Client: A tryptophan sits among the strands of this site on a DUF3833 family protein from Motiliproteus. What does a 68-residue minibinder need to cover it and its surroundings?

Target: MHKIRMLRAWMLALWFSLACGSALANQPLEAFYGQYIGQTTETEGGESIRRDLSVTIGPTAKRGFFVKWTTVLEKADQTLKRKAYEIKFRRSRREGIYSSAMKTNVFGGQIALDPLKGDPFVWARIKGNTLTVHTLVITEDGGYEMQVYDRTLNDKGLLLEFHRYRSGEQLRKVTAQLIRVAD

Starting binder: MEEDEYIVWSIKRGRVRTSRERVTEDDILSQPLLGIIRRNGYLYFVVLDDDVVRIYRRRDRDDRRRRR

The predicted pose of the binder on its target:
């Protein structure tokens, strides 16, 4: 009569331990792969501005990955502004740290980013369930600008938290839920 | 063995602290360095120490040679 009680206690303890361990582990890079869409509406200068957002994260050769994102702004006068970016990352020697090595030139070829020529210094990090992309530019006045894209996995897709800083001052914050629409 | 004076930015979650440190270049290069930026006559050593970005800035000794 006592064998069943011991089995249930053991199974519950094992289940709880696995859940706790997963809460502290970094997600694998592949967990972020997919196609995601979302939108925000913001008020700037008394006008409502709609942003349509898309993000694609996928593998590259040599165990790297890319992040491609597009922002389409629709102003009140129905003018559309579209910006698209793609950054390719390679693994570094440090777990969960990725460095950018390439951008696409006007002929479709790939070239290395060059901070000495004013290109941003770009890296990515996975910590827990968040993939963060950083850009850093040293400004002409000797300060810095930093953009931080936090993309956190949740049951719908990715929660985007974007921050832009200039020498410690927050210039912009955008939060958007991105919905996974494809793997 | 040669120390230089650096202006150091320590950045965590958008907050920045500025300090002044006298260290050797080898002291910096032994840290988890992400890379080096050259701009406006300065060198910037970018270190990622856990969740803190540290940026060590000193004058670029080669700046004047590039004008020639």
């Amino acid at each position: 009569m006592h064998k069943i009680r011991m089995l249930r206690a053991w199974m519950l303890a094992l289940w709880f331990s696995l859940a706790c361990g997963s809460a502290l582990a970094n997600q694998p890079l592949e967990a972020f792969y997919g196609q995601y869409i979302g939108q925000t509406t913001e008020t700037e200068g008394g006008e409502s501005i709609r942003r349509d957002l898309s993000v694609t994260i996928g593998p590259t050769a040599k165990r790297g990955f890319f992040v491609k994102w597009t922002t389409v702004l629709e102003k009140a006068d129905q003018t559309l502004k579209r910006k698209a970016y793609e950054i390719k990352f390679r693994r570094s020697r440090r777990e969960g740290i990725y460095s950018s090595a390439m951008k696409t030139n006007v002929f479709g070829g790939q070239i290395a980013l060059d901070p000495l020529k004013g290109d941003p210094f770009v890296w990515a990090r996975i910590k827990g369930n968040t993939l963060t992309v950083h850009t850093l530019v040293i400004t002409e006045d000797g300060g810095y600008e930093m953009q931080v894209y936090d993309r956190t996995l949740n049951d719908k897709g990715l929660l985007l938290e974007f921050h832009r800083y200039r020498s410690g001052e927050q210039l912009r914050k955008v939060t958007a839920q991105l919905i996974r629409v494809a793997d | 063995m040669e120390e230089d004076e650096y202006i150091v930015w320590s950045i965590k979650r958008g907050r920045v602290r500025t300090s002044r440190e006298r260290v050797t270049e080898d002291d910096i290069l032994s840290q988890p360095l992400l890379g080096i930026i050259r701009r406006n006559g300065y060198l910037y050593f970018v270190v990622l120490d856990d969740d803190v970005v540290r940026i060590y800035r000193r004058r670029d000794r080669d700046d004047r040679r590039r004008r020639r």

Consultant: That is the target's W123. Every structure here is predicted, and each binding outcome is computed from the modelled interface, with nothing measured. At the start, binder strands 3 to 5 lie across target F121, W123, L136 and I138, while binder loops reach target R94, R125 and E140. Each variant is compared with the parent, the best design so far.

Client: What does R39I do in the binder's third strand?

Consultant: Predicted affinity falls. Arginine hydrogen-bonds to the backbone of target I138 and forms a salt bridge with target E140. Isoleucine touches both residues, but its hydrocarbon side chain can make neither polar interaction, which probably accounts for the loss. Binder W9 also loses contact with target G143 and Y144.

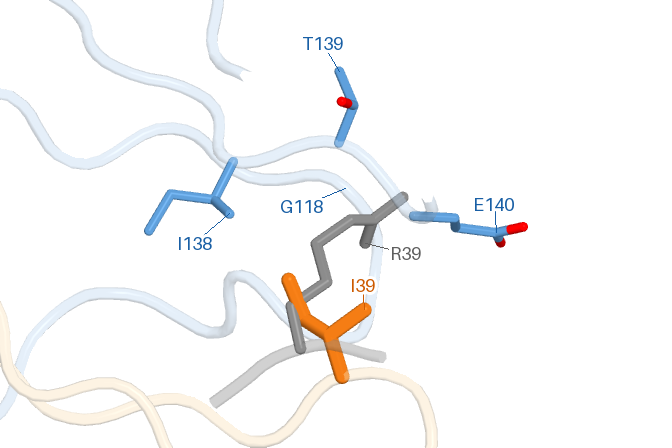
R39I beside target I138 and E140, with the old side chain gray, the new one orange and target residues blue. Only one of the repeated predictions is pictured each time, with dashes for its possible hydrogen bonds; some don't hold up in repeat predictions, and the text doesn't count them.

Client: And V46W, in strand 4?

Consultant: It is computed to be unfavorable. Valine rests against target F121 and L136. Tryptophan reaches W123 too, but the binder shifts, losing the hydrogen bonds from its R39 to target I138 and from its L48 backbone to target R94. The large ring seems to need more room than this spot offers.

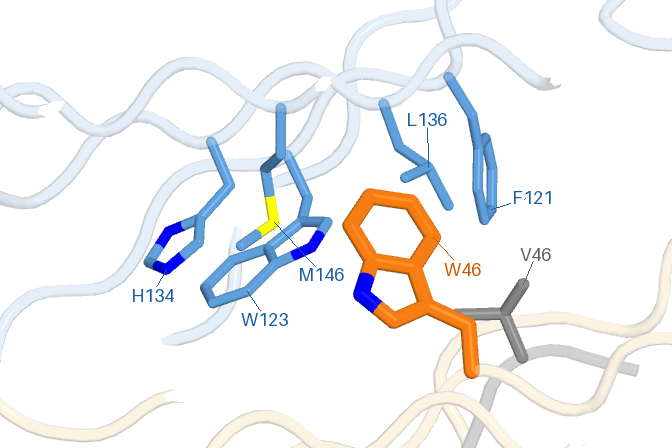
V46W among target F121, W123 and L136.

Client: What about V46R at the same position?

Consultant: Predicted affinity decreases sharply. Arginine finds no stable partner on the target, the pose moves, and binder I37 and R39 lose interactions with target I138. A charged group is probably too costly to bury on the nonpolar patch that valine covers.

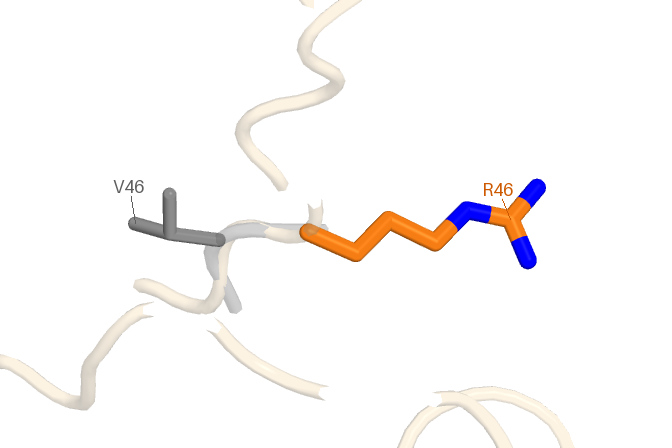
V46R, with the old binder laid onto the new pose and no target residue near enough to draw.

Client: How does I37H fare in strand 3?

Consultant: Predicted affinity is about the same. Histidine keeps isoleucine's contacts with target P115, F121 and I138, adds L116, and hydrogen-bonds to the P115 backbone. The new bond may only repay the cost of taking a polar ring out of water. The parent keeps isoleucine.

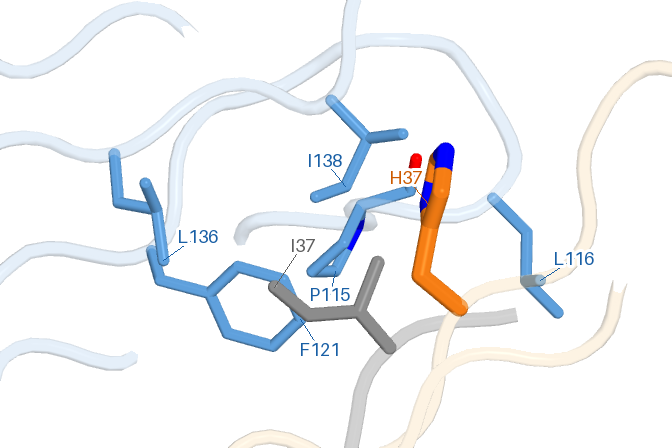
I37H near target P115, L116, F121 and I138.

Client: Suppose Y44F in strand 4 comes with the loop edits G14N and D50L.

Consultant: Predicted affinity hardly moves, so none is kept. Phenylalanine retains tyrosine's contact with target I138 and adds G142, while asparagine meets target Y165. Leucine preserves the backbone hydrogen bond to target R125 but gives up aspartate's salt bridge. Gains and losses may cancel, or each may be small.

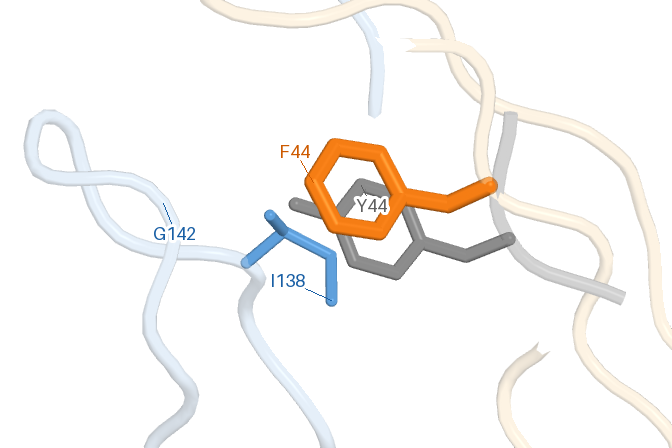
Y44F next to target I138 and G142.

Client: What happens with I37R and R39W in strand 3, plus V53L in strand 5?

Consultant: Together they are computed to be strongly unfavorable. Binder position 37 trades target I138 for G118. Tryptophan at 39 lies along target I138, T139 and E140 without arginine's hydrogen bond or salt bridge, and position 53 still meets target W123 and M146. The polar losses echo R39I, though no single edit can be blamed.

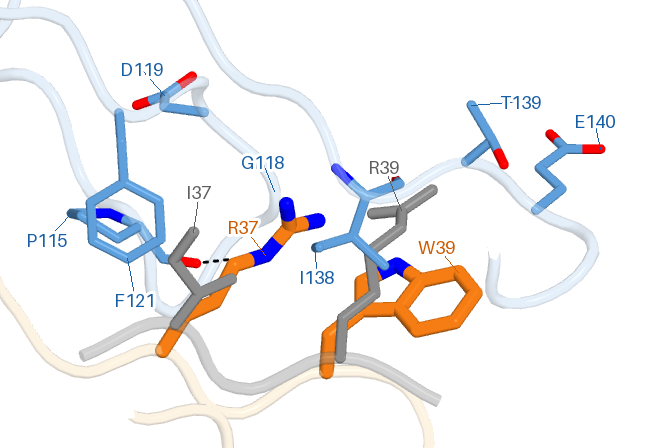
R39W and I37R with target P115, F121, I138 and E140.

Client: Back in strand 4, what does V46S give?

Consultant: A steep fall in predicted affinity. The binder can no longer be placed reliably, so serine's contacts are unknown. Taken with tryptophan and arginine, this suggests that target F121 and L136 need a partner that is both compact and nonpolar.

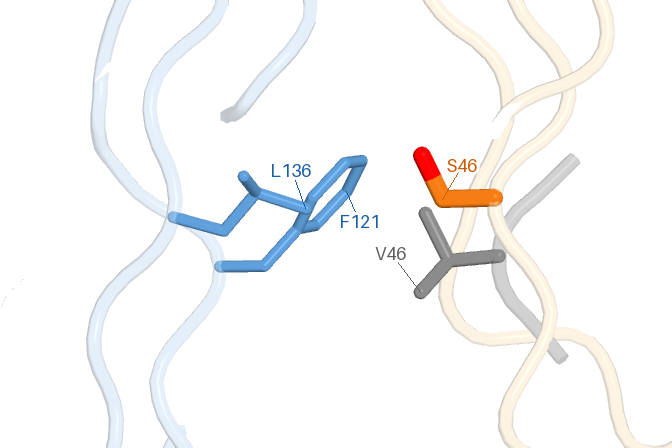
V46S with target F121 and L136.

Client: And Y44W, on that strand?

Consultant: Predicted affinity rises, and this variant becomes the parent. Tyrosine leans on target I138, and tryptophan keeps that contact while extending to G142. Glycine leaves its backbone exposed, so the broader ring plausibly gains a flat surface to cover. Phenylalanine also reaches G142, in a combination with no net gain, so touching it may not be enough.

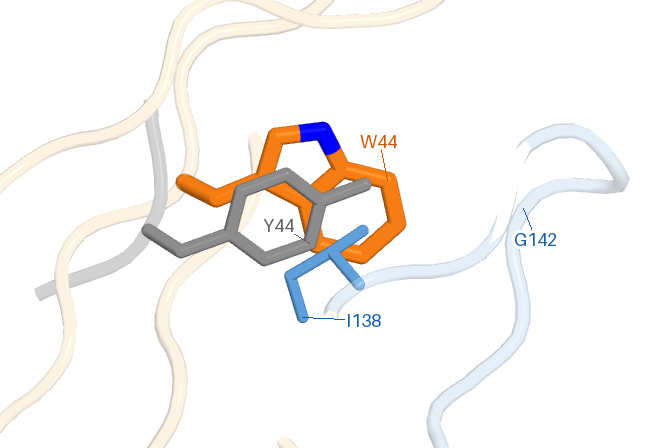
Y44W beside target I138 and G142.

Client: What comes of R39F in strand 3 with G14S and N40Q in the loops?

Consultant: Predicted affinity falls a long way. Phenylalanine touches target P115, L116 and I138 but lacks arginine's bond to the I138 backbone. Glutamine loses asparagine's bond to the target E140 backbone, and serine replaces glycine's backbone bond to target Y144 with a contact on Y165. Each edit removes a hydrogen bond, so any could contribute.

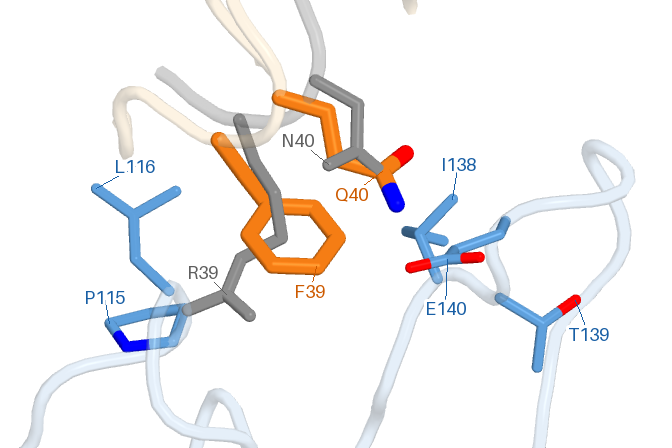
R39F and N40Q near target L116, I138 and E140, with the old binder laid onto the new pose.

Client: How about L48Q, in strand 4?

Consultant: The edit is computed to be favorable and is carried forward. Leucine sits against target I97 and W123. Glutamine instead hydrogen-bonds to W123 and lies against target R125, keeping the backbone bond to R94. Tryptophan has a ring NH, so an amide can be a suitable partner. The pose also shifts, bringing binder I11 and G14 onto target Y165, so the gain may extend beyond the new bond.

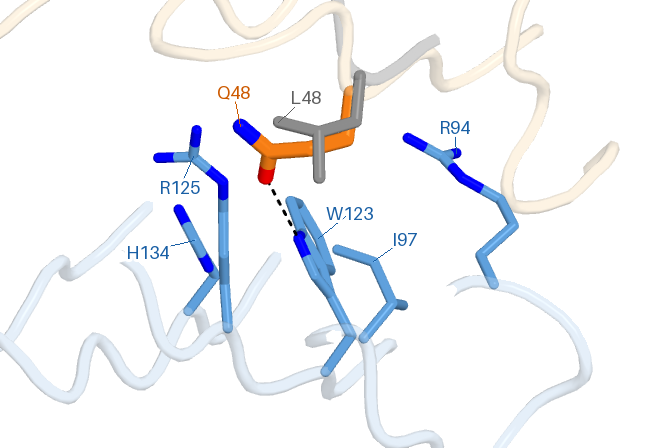
L48Q with target R94, I97, W123 and R125, the old binder laid onto the new pose.

Client: What does L34Y do in strand 3?

Consultant: Predicted affinity decreases greatly. Like leucine, tyrosine contacts target F121 and W123, and it adds a hydrogen bond to the V122 backbone. Elsewhere, however, binder D51 loses its salt bridges to target R125 and K127, and binder I37 leaves target P115. Accommodating the longer side chain apparently costs more than its bond returns.

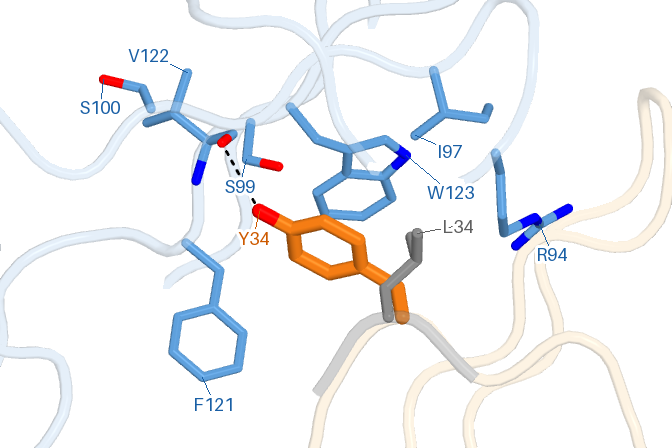
L34Y beside target F121, V122 and W123.

Client: And V16T, in strand 2?

Consultant: That leaves predicted affinity essentially level, and valine stays. Threonine has a similar shape and keeps the contacts with target Y165 and G168. Its added hydrogen bond to the G168 backbone may merely replace one to water, and binder I11 loses touch with target Y144.

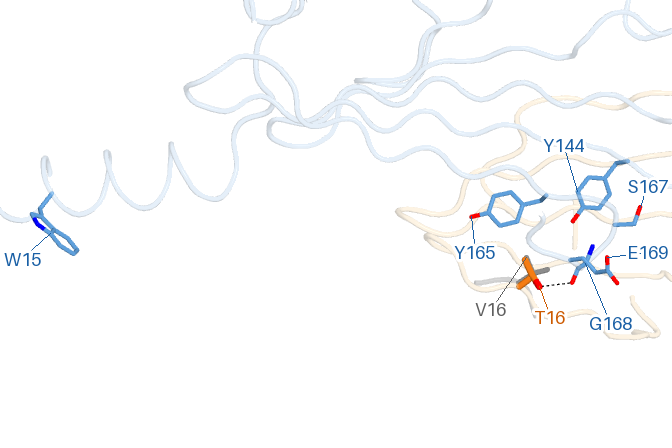
V16T near target Y165 and G168.

Client: What if T18L in strand 2, R39V in strand 3 and the loop edit D51Q are combined?

Consultant: The set is computed to be highly unfavorable, and no dependable pose emerges. In the parent, T18 only grazes target G168, R39 now hydrogen-bonds to the target L116 backbone, and D51 pairs with target R125 and K127. Valine cannot make that side-chain bond and glutamine has no charge, which makes both plausible causes.

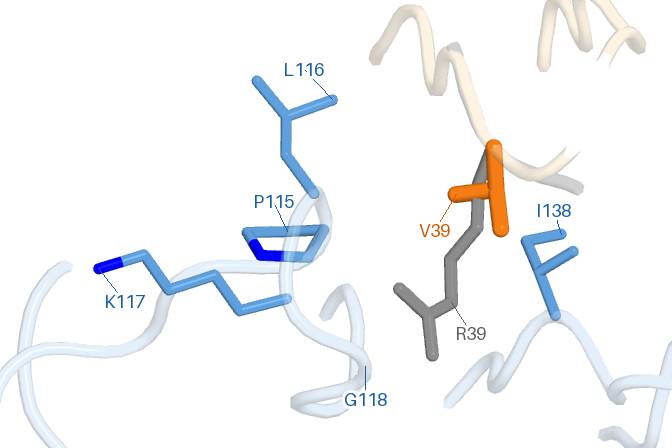
R39V near target L116, K117 and I138, with the variant laid onto the parent's pose.

Client: How does R54K turn out in strand 5?

Consultant: There is no appreciable change in predicted affinity. Neither residue makes lasting contact with the target, and both are positive, so the interface has little reason to respond. Arginine is retained.

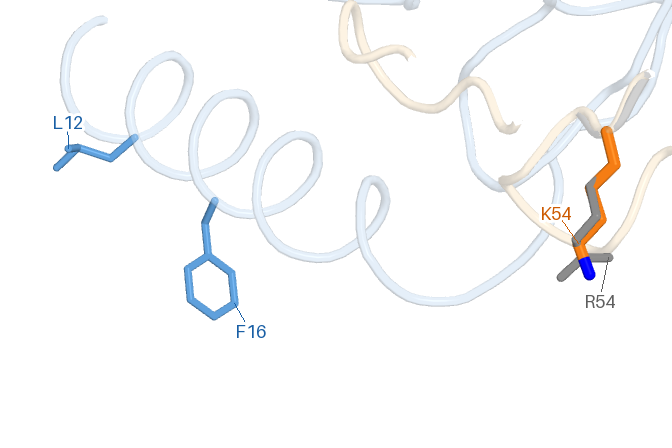
R54K with target L12 and F16.

Client: Consider W9L in strand 1, G14L in the following loop and V52L in strand 5.

Consultant: Predicted affinity falls markedly. Leucine at 9 keeps target Y144 but loses S167. Leucine at 14 meets target E161 and H163 in place of glycine's backbone bond to Y165, while position 52 stays off the interface. Binder I11 and V16 lose contacts too. The smaller side chain at 9 or a less flexible loop could be loosening this edge, but the two can't be separated.

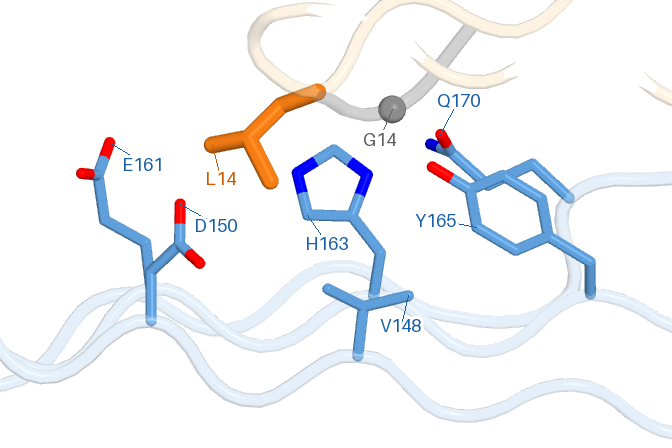
G14L among target E161, H163 and Y165.

Client: What about G35R and R38P in strand 3, with I55L in strand 5?

Consultant: Predicted affinity increases, and all three enter the parent. Glycine at 35 scarcely reaches target F121, whereas arginine lies against both it and P115. Proline at 38 firms up a marginal contact with target L116, and leucine at 55 keeps target L136 and Y144. Binder R39 also switches its hydrogen bond from target L116 back to I138. Fuller coverage of the target's P115 loop may help, though no edit is isolated.

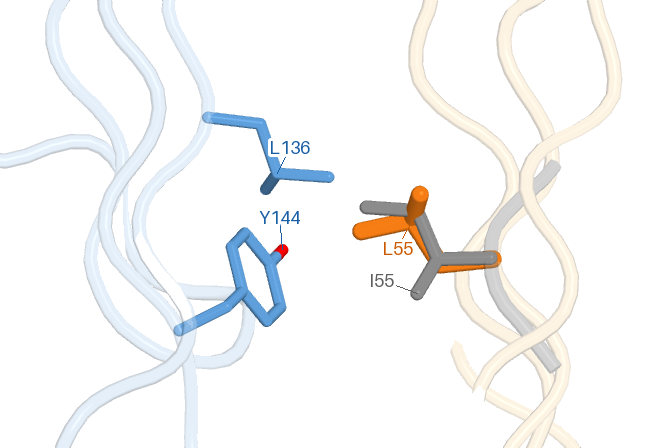
I55L beside target L136 and Y144.

Client: What does D51K do in the loop between strands 4 and 5?

Consultant: It is computed to be very unfavorable, leaving the binder's placement uncertain. Aspartate forms salt bridges with target R125 and K127. Lysine would put a positive charge beside both, probably turning attraction into repulsion.

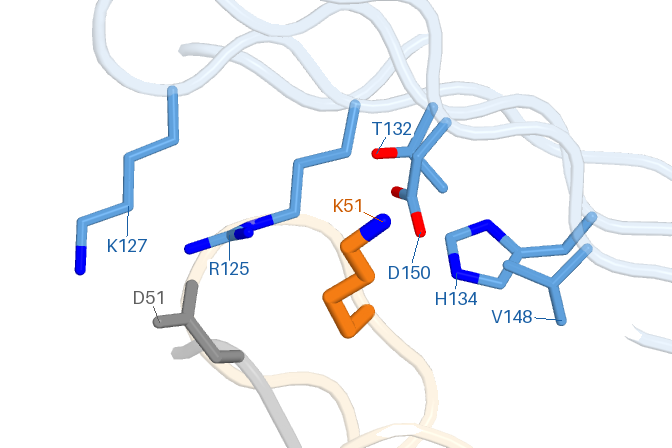
D51K near target R125 and K127, with the variant laid onto the parent's pose.

Client: And the loop edits R13Y, L33A and D50S together?

Consultant: Predicted affinity decreases steeply, with no trustworthy pose to inspect. The edits remove the charges that pair binder R13 with target E161 and binder D50 with target R125 and K127, while binder L33 only brushes target R94. Lost salt bridges are a reasonable guess, but the earlier combination containing D50L is neutral, so that aspartate may not be essential.

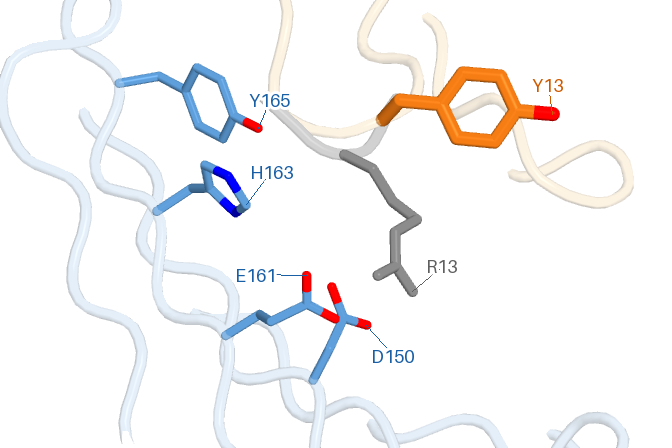
R13Y near target E161, H163 and Y165, with the variant laid onto the parent's pose.

Client: Which design is best overall?

Consultant: The one carrying G35R, R38P, Y44W, L48Q and I55L. Its predicted affinity is far above that of the starting binder, and its interface is modelled with confidence.

Final binder: MEEDEYIVWSIKRGRVRTSRERVTEDDILSQPLLRIIPRNGYLWFVVQDDDVVRLYRRRDRDDRRRRR

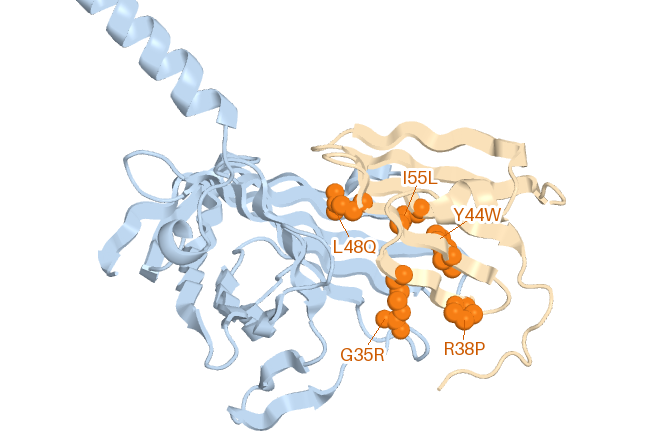
The final complex, with the target pale blue, the binder pale orange and side chains that differ from the start as orange spheres.

Client: So what does this target want from a binder?

Consultant: The predictions favor a closely fitted nonpolar center, with binder L34, I37 and V46 covering target F121, W123, L136 and I138. Position 46 does best compact and hydrophobic, and 34 prefers leucine to tyrosine, while 37 tolerates histidine. The individually supported gains are a broad aromatic ring at 44, beside target I138, and a glutamine at 48 that hydrogen-bonds to target W123. Binder R35, P38 and L55 are supported only as a group.

Around that center, they favor arginine at 39 for bonding to the target backbone and a negative charge at 51 facing target R125 and K127. Binder W9, R13, G14 and N40 look worth keeping, though that evidence comes from combined edits. They argue against bulk or polarity at 46, hydrophobic replacements at 39, a positive charge at 51, and adding a hydrogen bond at the expense of established salt bridges.